# Antibody Fv edits against an Alphaproteobacteria resolvase HTH domain-containing protein

The target is a resolvase HTH domain-containing protein from Alphaproteobacteria.

Target sequence: MTQYDPAPAIALIASIQTQLDRLKALVQTSQATPDPKDARNKLPDGKLTPRGVEVCYRLFDAGKTRYAVSEAMGISYGAATYRYGAWEKEGGPDREKQPLA

Starting Fv, numbered sequentially along each chain: VH: EVKLQQSGAELVKPGASVKLSCTASGFTITNYQMHWVKQRPGQGLEWIGRIDLKKGDIKYDPKFQGKATITVDMYSNIAYLRLTSLTSEDTAVYYCGRATLLLQLILWGAGTTVTVSS VL: DIELTQSPSSVPVTLGESVSISCRSSTSALVILGKSFLYWFLQRPGQSPQLLIYYASKLYSGVSDRFSGSGSGTDFTLRISRVEAGDFGVYYCLQDSDTTVTFGSGTKLEIK

Folding the sequences together gives this model.
Amino acid sequence: MTQYDPAPAIALIASIQTQLDRLKALVQTSQATPDPKDARNKLPDGKLTPRGVEVCYRLFDAGKTRYAVSEAMGISYGAATYRYGAWEKEGGPDREKQPLA
Amino acid sequence: EVKLQQSGAELVKPGASVKLSCTASGFTITNYQMHWVKQRPGQGLEWIGRIDLKKGDIKYDPKFQGKATITVDMYSNIAYLRLTSLTSEDTAVYYCGRATLLLQLILWGAGTTVTVSS
Amino acid sequence: DIELTQSPSSVPVTLGESVSISCRSSTSALVILGKSFLYWFLQRPGQSPQLLIYYASKLYSGVSDRFSGSGSGTDFTLRISRVEAGDFGVYYCLQDSDTTVTFGSGTKLEIK
Repeated sequence: MTQYDPAPAIALIASIQTQLDRLKALVQTSQATPDPKDARNKLPDGKLTPRGVEVCYRLFDAGKTRYAVSEAMGISYGAATYRYGAWEKEGGPDREKQPLA
Repeated sequence: EVKLQQSGAELVKPGASVKLSCTASGFTITNYQMHWVKQRPGQGLEWIGRIDLKKGDIKYDPKFQGKATITVDMYSNIAYLRLTSLTSEDTAVYYCGRATLLLQLILWGAGTTVTVSS
Repeated sequence: DIELTQSPSSVPVTLGESVSISCRSSTSALVILGKSFLYWFLQRPGQSPQLLIYYASKLYSGVSDRFSGSGSGTDFTLRISRVEAGDFGVYYCLQDSDTTVTFGSGTKLEIK
């Protein structure tokens, strides 16, 4: 007379998935801060490489101000401001993070 | 500037429906979680639900199942809350908010007042 | 499912005093890597709520260190030292579970 109700199992699956996503996010934010002065972060003309853009975003993830990022990475405050806007638009700390290779 | 702008006050009759809007500036709402919160006059905060378009899911507090519907217009960058079969119990201020997986509700709208009057 | 009961529901406080606000949950707060997903908010009169404390004890950026949070499991405390005029309003705890979000019943801090 009783039918299997999948709703509790589906809810459990969603709960596990959320916990995994949060664990992944916490692990990623616990990694050592990348070196903002690494030569691979900028092209010879001073423009940020894709690696440099991700380093910049990880500094924002850690709560650094645009001014602190501009000083740490040796980019203008305007460039840091542009990067901050892009970081926010892409999901901030929830964005899909790029590997540092 | 990162902000949430909510639609203006609503005066509605019992039994009607209303659709509230929350417009995001300075970020793309499909990259975050968007939450809705109810506060009746002189009362506490009640979580209604949230939408996470990255994961493709919507969650509601059981109290609001069937009462509230959360949707998003990705082109306009607007989150919506639709309330149906309105009663005096639905008279409240409705807030939208932005959250991430690790930090809840750091950004709030100013709220929209809904008054249900016979 | 989850109920967050705050006590006291209201507390009159003189400027410069310290006060503690309790939040008790029917279900243990979610913990991942030692971080309890419990938050504290202040709603000043006529304003939207603002975040004060996350992960039970961490101050949000720009929040005065006169605020401190503690606790684990089902019992959490917000302490406000040297209460100032801007501290009056309603304090809410929030539990962020893996499926739902729940606000506490609220504690009103008012001038004595």

All structures here are computed, so every binding effect is a prediction, not a measurement.

## Heavy-chain Leu101Phe

Leu101 in CDR-H3 lies against target Asp21 and Arg22, and its backbone hydrogen-bonds to Arg22 and Asp94. Relative to the parent sequence, Leu101Phe is predicted to bind worse. The variant has no reliable docked structure; a rigid ring may be too bulky between the target's helix and loop.

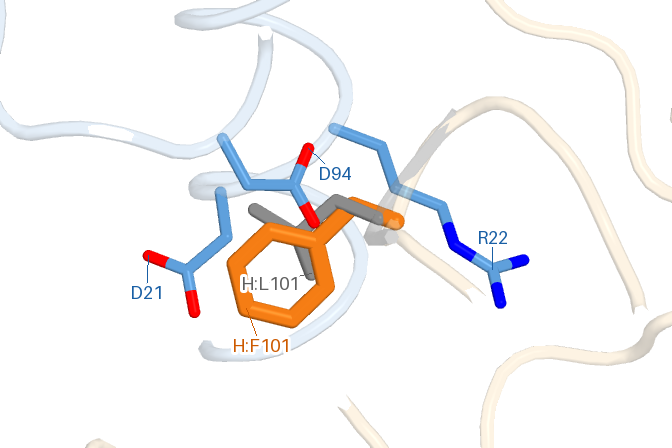
Heavy-chain Leu101Phe near target Asp21, Arg22 and Asp94, with the old side chain gray, the new one orange and target residues blue. In every panel, a dashed line is a polar contact in that particular model; a bond that most other predictions lack is treated as absent in the text.

## Light-chain Tyr55Thr, Asp96Tyr and Asp98Asn

Tyr55 in CDR-L2 grazes target Leu26. In CDR-L3, Asp96 forms a salt bridge with target Arg22, and Asp98 hydrogen-bonds to Ser15, Thr18 and Gln19. The predicted result is a large loss relative to the parent sequence. Docking is uncertain. Removing the charge partner of Arg22 is a plausible cause, though no edit is isolated.

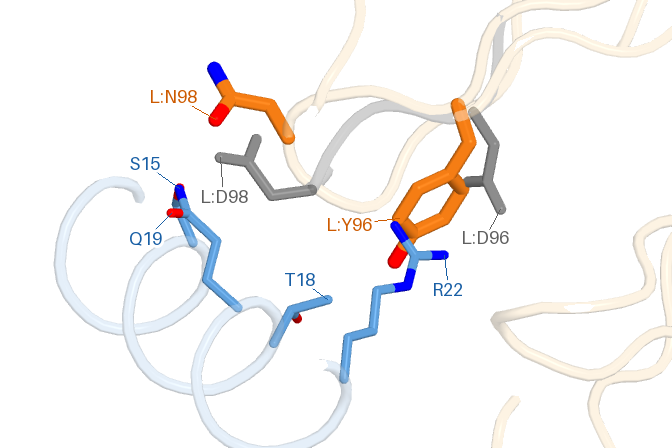
Light-chain Asp96Tyr and Asp98Asn, laid onto the parent pose, with target Ser15, Thr18, Gln19 and Arg22.

## Heavy-chain Gly26Ala, Tyr32Lys and Thr100Ile

In CDR-H1, Gly26 skims target Gly85, Glu88 and Lys89, while Tyr32 rests on Gly91 and hydrogen-bonds to the Glu88 backbone. Thr100 in CDR-H3 meets target Asp94. In silico, this variant looks like a downgrade. No dependable pose emerges, perhaps partly because lysine cannot cover the target's loop as a flat ring does.

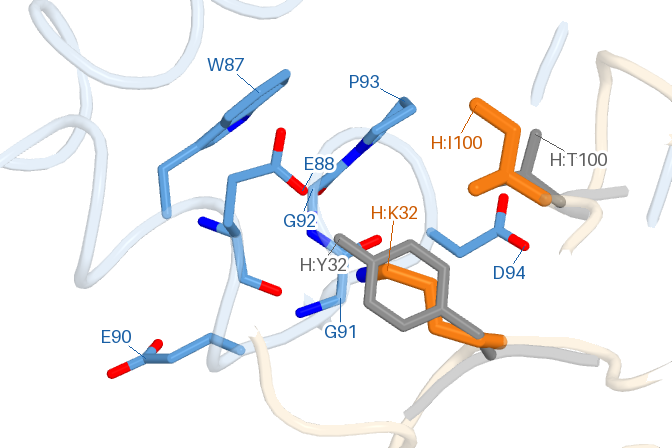
Heavy-chain Tyr32Lys and Thr100Ile, laid onto the parent pose, near target Glu88, Gly91 and Asp94.

## Heavy-chain Asn31Ala and Lys54Gly, light-chain Asp98Glu

Asn31 in CDR-H1 and Lys54 in CDR-H2 hydrogen-bond to the target backbone at Lys89 and Asp94 respectively. Asp98 bonds to the target's first helix. Under these edits, the interface is expected to become much weaker. The variant cannot be placed reliably. Alanine and glycine cannot form side-chain hydrogen bonds, which may weaken the hold on the target's C-terminal region.

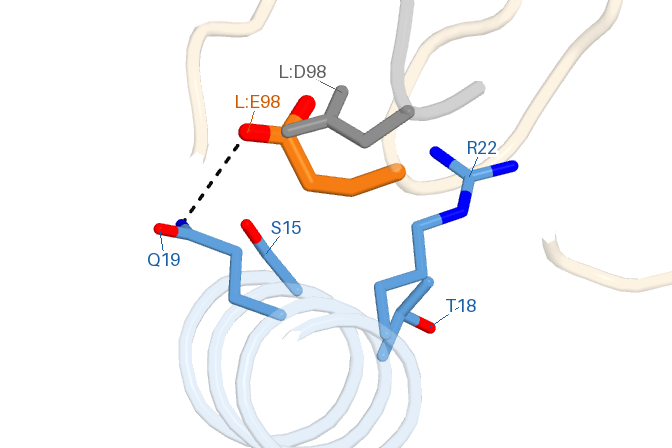
Light-chain Asp98Glu with target Ser15, Thr18, Gln19 and Arg22.

## Light-chain Ile32Leu

Ile32 in CDR-L1 covers target Gln19, Arg22, Leu23 and Leu26. Given leucine, the Fv is predicted to bind about the same. Leu32 keeps only Arg22 and Leu26, which suggests that this patch accepts either aliphatic shape. The parent sequence stays.

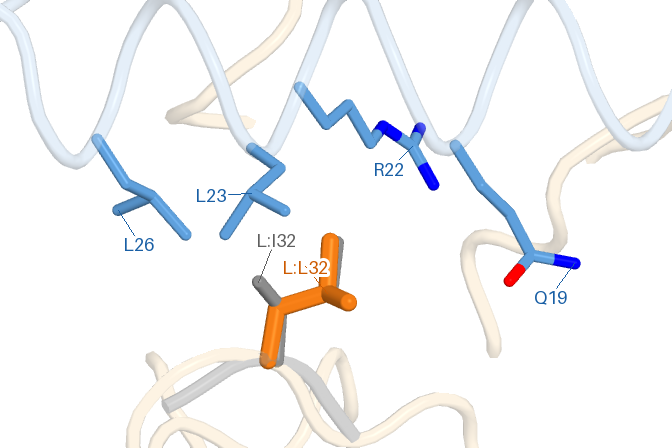
Light-chain Ile32Leu, with the parent laid onto the new pose, beside target Gln19, Arg22, Leu23 and Leu26.

## Heavy-chain Leu102Trp, light-chain Leu33Phe and Phe37Trp

Leu102 in CDR-H3 touches target Arg22, Ala25 and Leu26. In CDR-L1, Leu33 meets target Leu23 and Leu26, and Phe37 lies against Arg22. The variant is predicted to bind far less strongly than the parent sequence. Its pose is unresolved; enlarging neighboring side chains together probably crowds the helix face.

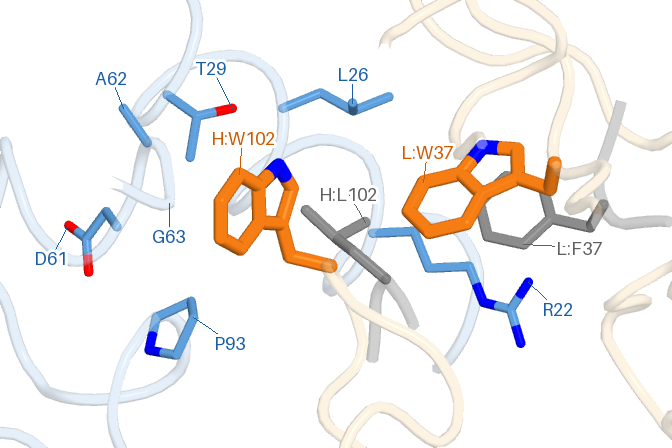
Heavy-chain Leu102Trp and light-chain Phe37Trp near target Arg22, Leu26 and Thr29.

## Heavy-chain Asp52Tyr and Ala99Ser, light-chain Asp98Pro

Neither Asp52 in CDR-H2 nor Ala99 in CDR-H3 holds a lasting target contact, while Asp98 bonds to target Ser15, Thr18 and Gln19. Relative to the parent sequence, this variant is predicted to bind better, and it becomes the new parent.

The pose shifts. Tyr52 rests on target Thr18 and hydrogen-bonds to Asp21, Pro98 leans on Gln19, and Ser99 remains out of contact. Heavy-chain Tyr32, Lys55 and Asp57 reach target Pro93, Gln17 and Ala14 respectively, while CDR-L1 gives up some contact. Replacing an acid near target Asp21 with a longer hydrogen-bond donor plausibly helps, though the edits arrive together.

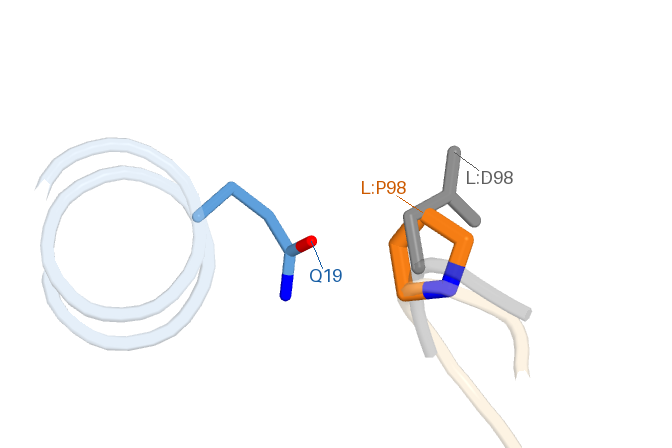
Light-chain Asp98Pro, with the parent laid onto the new pose, beside target Gln19.

## Heavy-chain Phe27Ala and Leu102Pro, light-chain Tyr60Trp

Phe27 in CDR-H1 brushes target Glu88, Leu102 covers Ala25, Leu26 and Thr29, and Tyr60 in CDR-L2 has no steady contact. The computed result is a loss relative to the parent sequence. Pro102 drops Thr29, Ala27 makes only glancing contact, and Trp60 adds none. Heavy-chain Tyr52 loses its hold, and heavy-chain Arg50 nears the like-charged target Arg22. Altered loop shapes may be responsible.

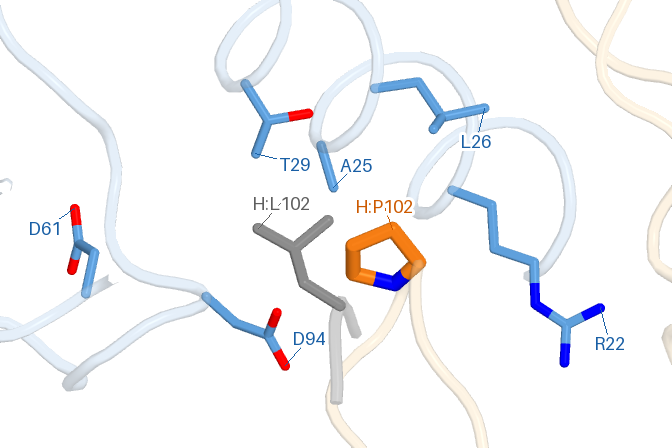
Heavy-chain Leu102Pro near target Arg22, Ala25, Leu26 and Thr29.

## Heavy-chain Tyr32Met

Tyr32 now lies against target Pro93. In silico, Tyr32Met looks like a downgrade. Methionine only grazes target Gly91. As with lysine earlier, a flexible chain seems a poor substitute for a ring against this glycine- and proline-rich loop.

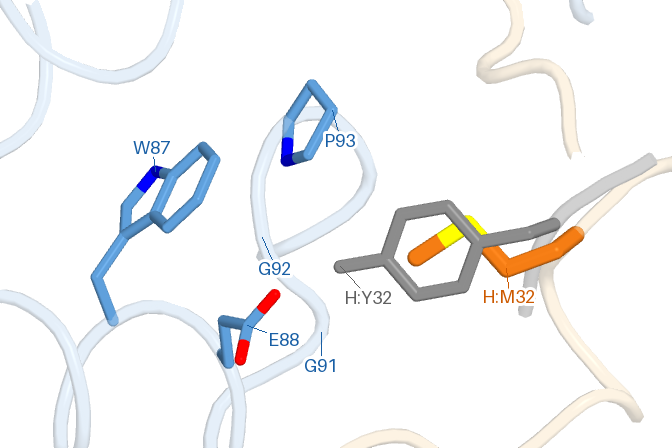
Heavy-chain Tyr32Met near target Glu88, Gly91, Gly92 and Pro93.

## Heavy-chain Asn31Asp and Tyr52Asp, light-chain Pro98Gln

Asn31 lightly touches target Gly91 and Asp94, Tyr52 engages Thr18 and Asp21, and Pro98 meets Gln19. Under these edits, the modeled interface becomes much weaker. No trustworthy pose results. The new acids may be repelled by target Asp21, Glu90 and Asp94.

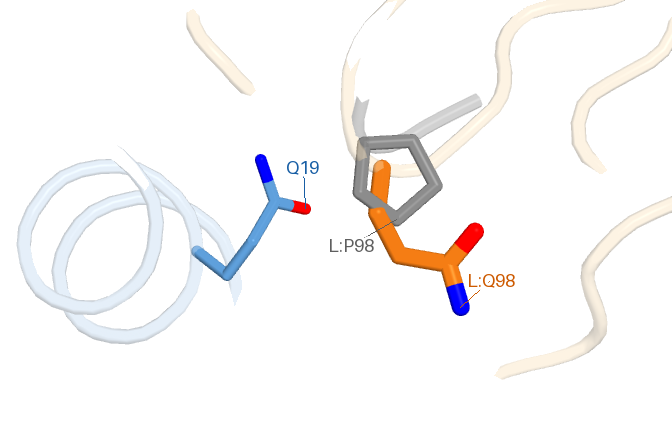
Light-chain Pro98Gln, laid onto the parent pose, beside target Gln19.

## Heavy-chain Asn31Asp and Tyr52Asp, light-chain Pro98Asp

The same heavy-chain edits now accompany aspartate in place of Pro98, which touches target Gln19. The Fv is predicted to bind far worse. In a shifted pose, Asp98 regains hydrogen bonds to target Ser15 and Gln19, but neither heavy-chain aspartate holds a contact. Heavy-chain Tyr32, Lys55 and Asp57 lose the contacts they had gained. The shared heavy-chain edits are the likelier cause of both losses.

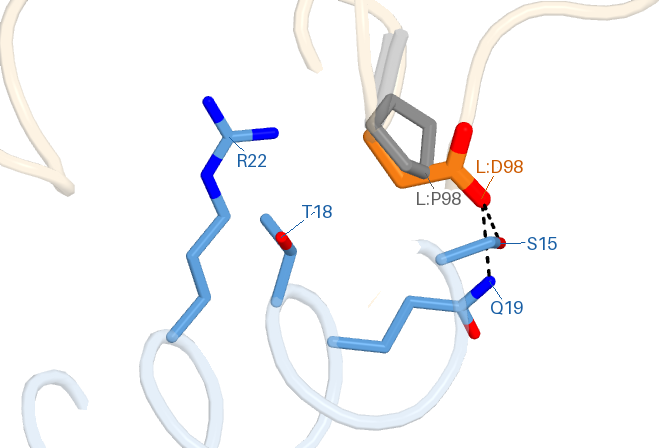
Light-chain Pro98Asp, with the parent laid onto the new pose, beside target Ser15, Thr18, Gln19 and Arg22.

## Heavy-chain Asn31Gln

Asn31 only skims target Gly91 and Asp94. The Asn31Gln variant is predicted to bind more strongly than the parent sequence and is carried forward. Gln31 settles onto target Gly91. Neighboring heavy-chain Tyr32 trades Pro93 for Gly91 and hydrogen-bonds to the Glu88 and Gly92 backbone. The longer neutral amide probably seats CDR-H1 better against the loop.

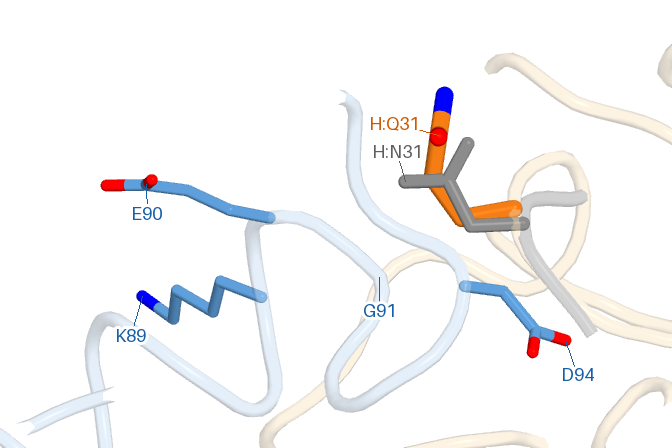
Heavy-chain Asn31Gln with target Lys89, Glu90, Gly91 and Asp94.

## Heavy-chain Thr28Tyr and Leu105Ile, light-chain Lys35Val

Thr28 in CDR-H1 hydrogen-bonds to the target Lys89 backbone, Leu105 in CDR-H3 has no lasting contact, and Lys35 in CDR-L1 touches target Leu26. Relative to the parent sequence, this variant is expected to bind better, and all three edits are kept.

Tyr28 bonds backbone to backbone with target Lys89 and lies along Lys89 and Glu90. Val35 keeps Leu26, and Ile105 stays clear. Heavy-chain Gln31, Tyr52 and Arg98 add packing, though a few other contacts lapse. The broad ring and the nonpolar partner for Leu26 could each contribute.

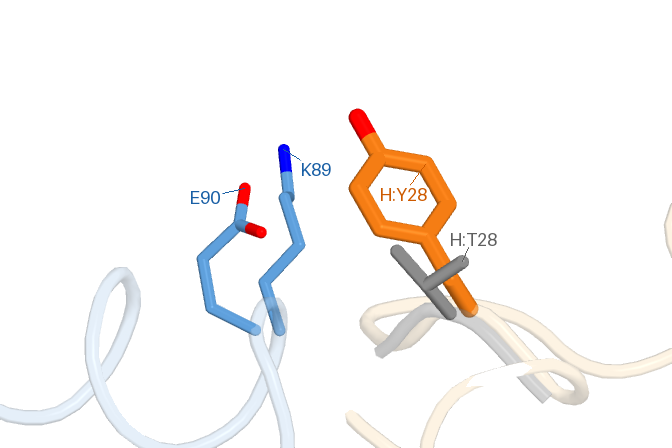
Heavy-chain Thr28Tyr with target Lys89 and Glu90.

## Heavy-chain Gln31His, Asp57Asn and Leu101Asn

Gln31 covers target Glu90 and Gly91. Asp57 in CDR-H2 touches Ala14 and Ser15 and hydrogen-bonds to Thr18, while Leu101 sits among Asp21, Arg22, Ala25 and Asp94. The predicted result is a large loss relative to the parent sequence. Docking is unreliable. Together with Leu101Phe, this hints that position 101 needs leucine's size and nonpolar character, although the other edits may share the blame.

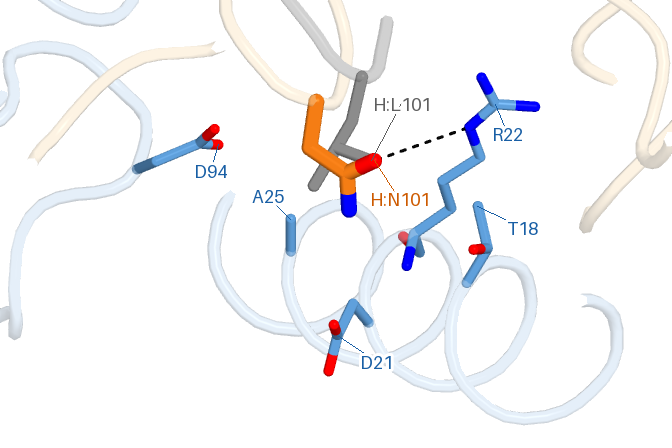
Heavy-chain Leu101Asn near target Asp21, Arg22, Ala25 and Asp94.

## Light-chain Pro98Asp

Pro98 rests on target Gln19. In silico, this edit alone looks like a wash, and proline stays. Asp98 keeps Gln19 and adds a salt bridge to target Arg22, while light-chain Leu33 loses Leu23. This parity suggests that the earlier gain with Asp98Pro owes more to the accompanying heavy-chain edits.

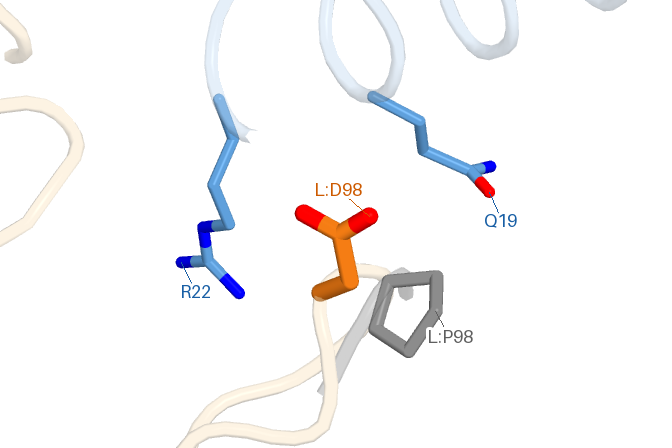
Light-chain Pro98Asp with target Gln19 and Arg22.

## Light-chain Leu30Arg

Leu30 in CDR-L1 makes faint contact with target Arg22. Under Leu30Arg, the interface is expected to become neither stronger nor weaker, and the edit is not kept. Arg30 hydrogen-bonds to target Gln19 but brings positive charge near Arg22; the effects may cancel.

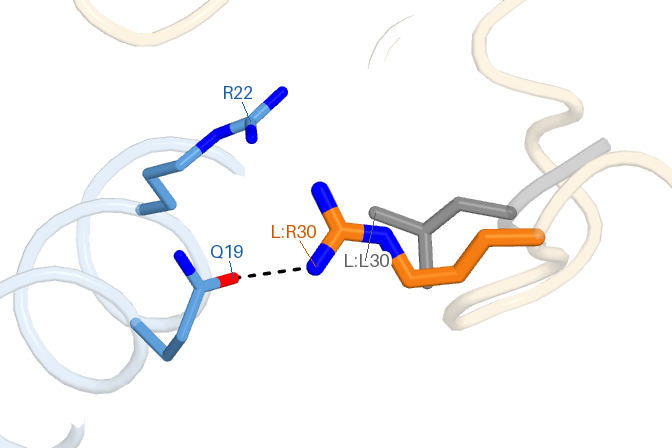
Light-chain Leu30Arg with target Gln19 and Arg22.

## Heavy-chain Tyr28His, Gln31Met and Leu102Glu

Tyr28 lies along target Lys89 and Glu90, Gln31 covers Glu90 and Gly91, and Leu102 meets Ala25 and Leu26. Given these edits, the Fv is predicted to bind worse. His28 only brushes Lys89, whereas Met31 keeps glutamine's contacts. Glu102 hydrogen-bonds to target Thr29 but leaves Leu26. Lost packing at positions 28 and 102 probably outweighs the new bond.

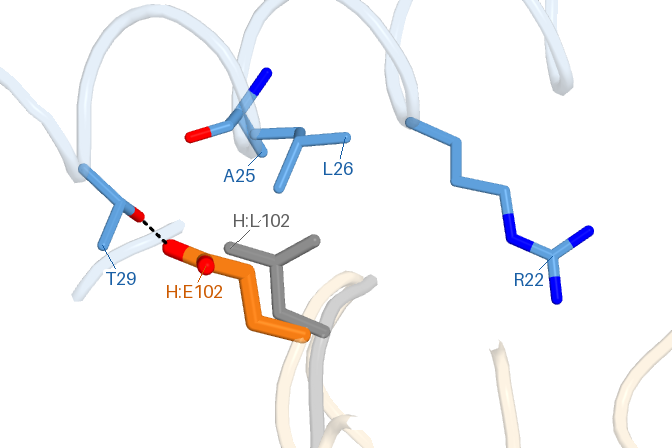
Heavy-chain Leu102Glu near target Ala25, Leu26 and Thr29.

## Heavy-chain Gly26Gln

Gly26 skims target Glu88 and Lys89. The variant is predicted to bind far less strongly than the parent sequence. Gln26 makes the same faint contacts, and heavy-chain Arg98 loses its packing against Glu88, too little to explain so large a loss. CDR-H1 may need a backbone conformation that favors glycine, which would also fit the earlier variant containing Gly26Ala.

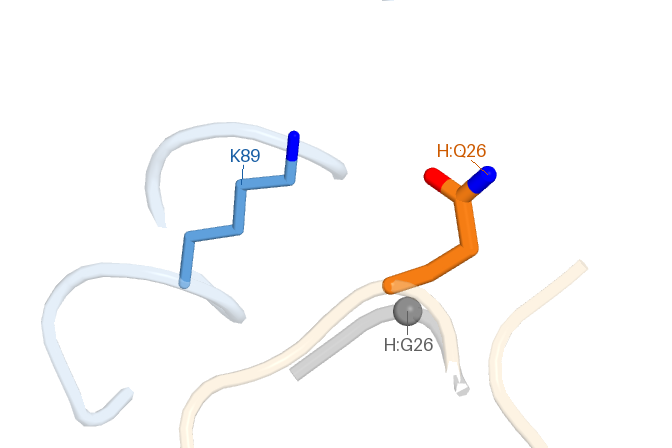
Heavy-chain Gly26Gln beside target Lys89.

## The resulting design and what the target wants

The best design carries heavy-chain Thr28Tyr, Asn31Gln, Asp52Tyr, Ala99Ser and Leu105Ile with light-chain Lys35Val and Asp98Pro. It is predicted to bind far better than the starting Fv, with a confidently modeled interface.

Final sequence: VH: EVKLQQSGAELVKPGASVKLSCTASGFYITQYQMHWVKQRPGQGLEWIGRIYLKKGDIKYDPKFQGKATITVDMYSNIAYLRLTSLTSEDTAVYYCGRSTLLLQIILWGAGTTVTVSS VL: DIELTQSPSSVPVTLGESVSISCRSSTSALVILGVSFLYWFLQRPGQSPQLLIYYASKLYSGVSDRFSGSGSGTDFTLRISRVEAGDFGVYYCLQDSPTTVTFGSGTKLEIK

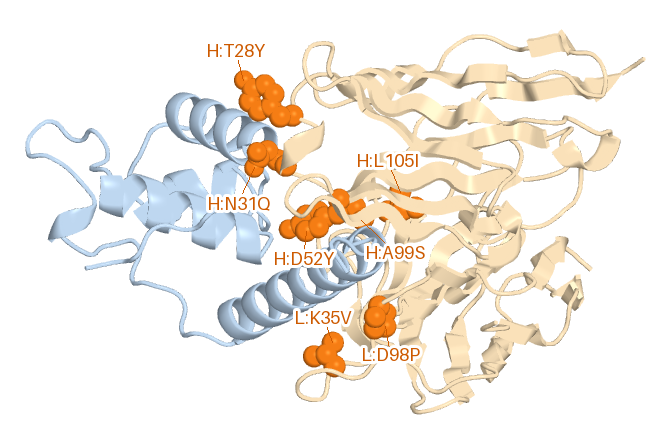
The final complex, with the target pale blue, the Fv pale orange and side chains that differ from the start as orange spheres.

The predictions favor a binder that spans the target's Ala14–Thr29 helix and its Glu88–Asp94 helix end and loop. Heavy-chain Leu101 bridges the two. On the helix, they favor heavy-chain Tyr52 against Thr18 and Asp21, light-chain Asp96 and Phe37 against Arg22, and modest aliphatic residues around Leu26: heavy-chain Leu102 and light-chain Ile32, Leu33 and Val35.

At the helix end and loop, they favor rings and neutral polar groups from heavy-chain Tyr28, Gln31 and Tyr32, with heavy-chain Arg98 pairing with target Glu88 and Lys54 bonding to the Asp94 backbone. Light-chain positions 30, 32 and 98 tolerate some change.

The clearest warnings, each from a single edit, are against replacing heavy-chain Gly26, Tyr32 or Leu101. Combined edits also argue against acids at heavy-chain positions 31 and 52, and against crowding target Arg22 and Leu26 with larger aromatics.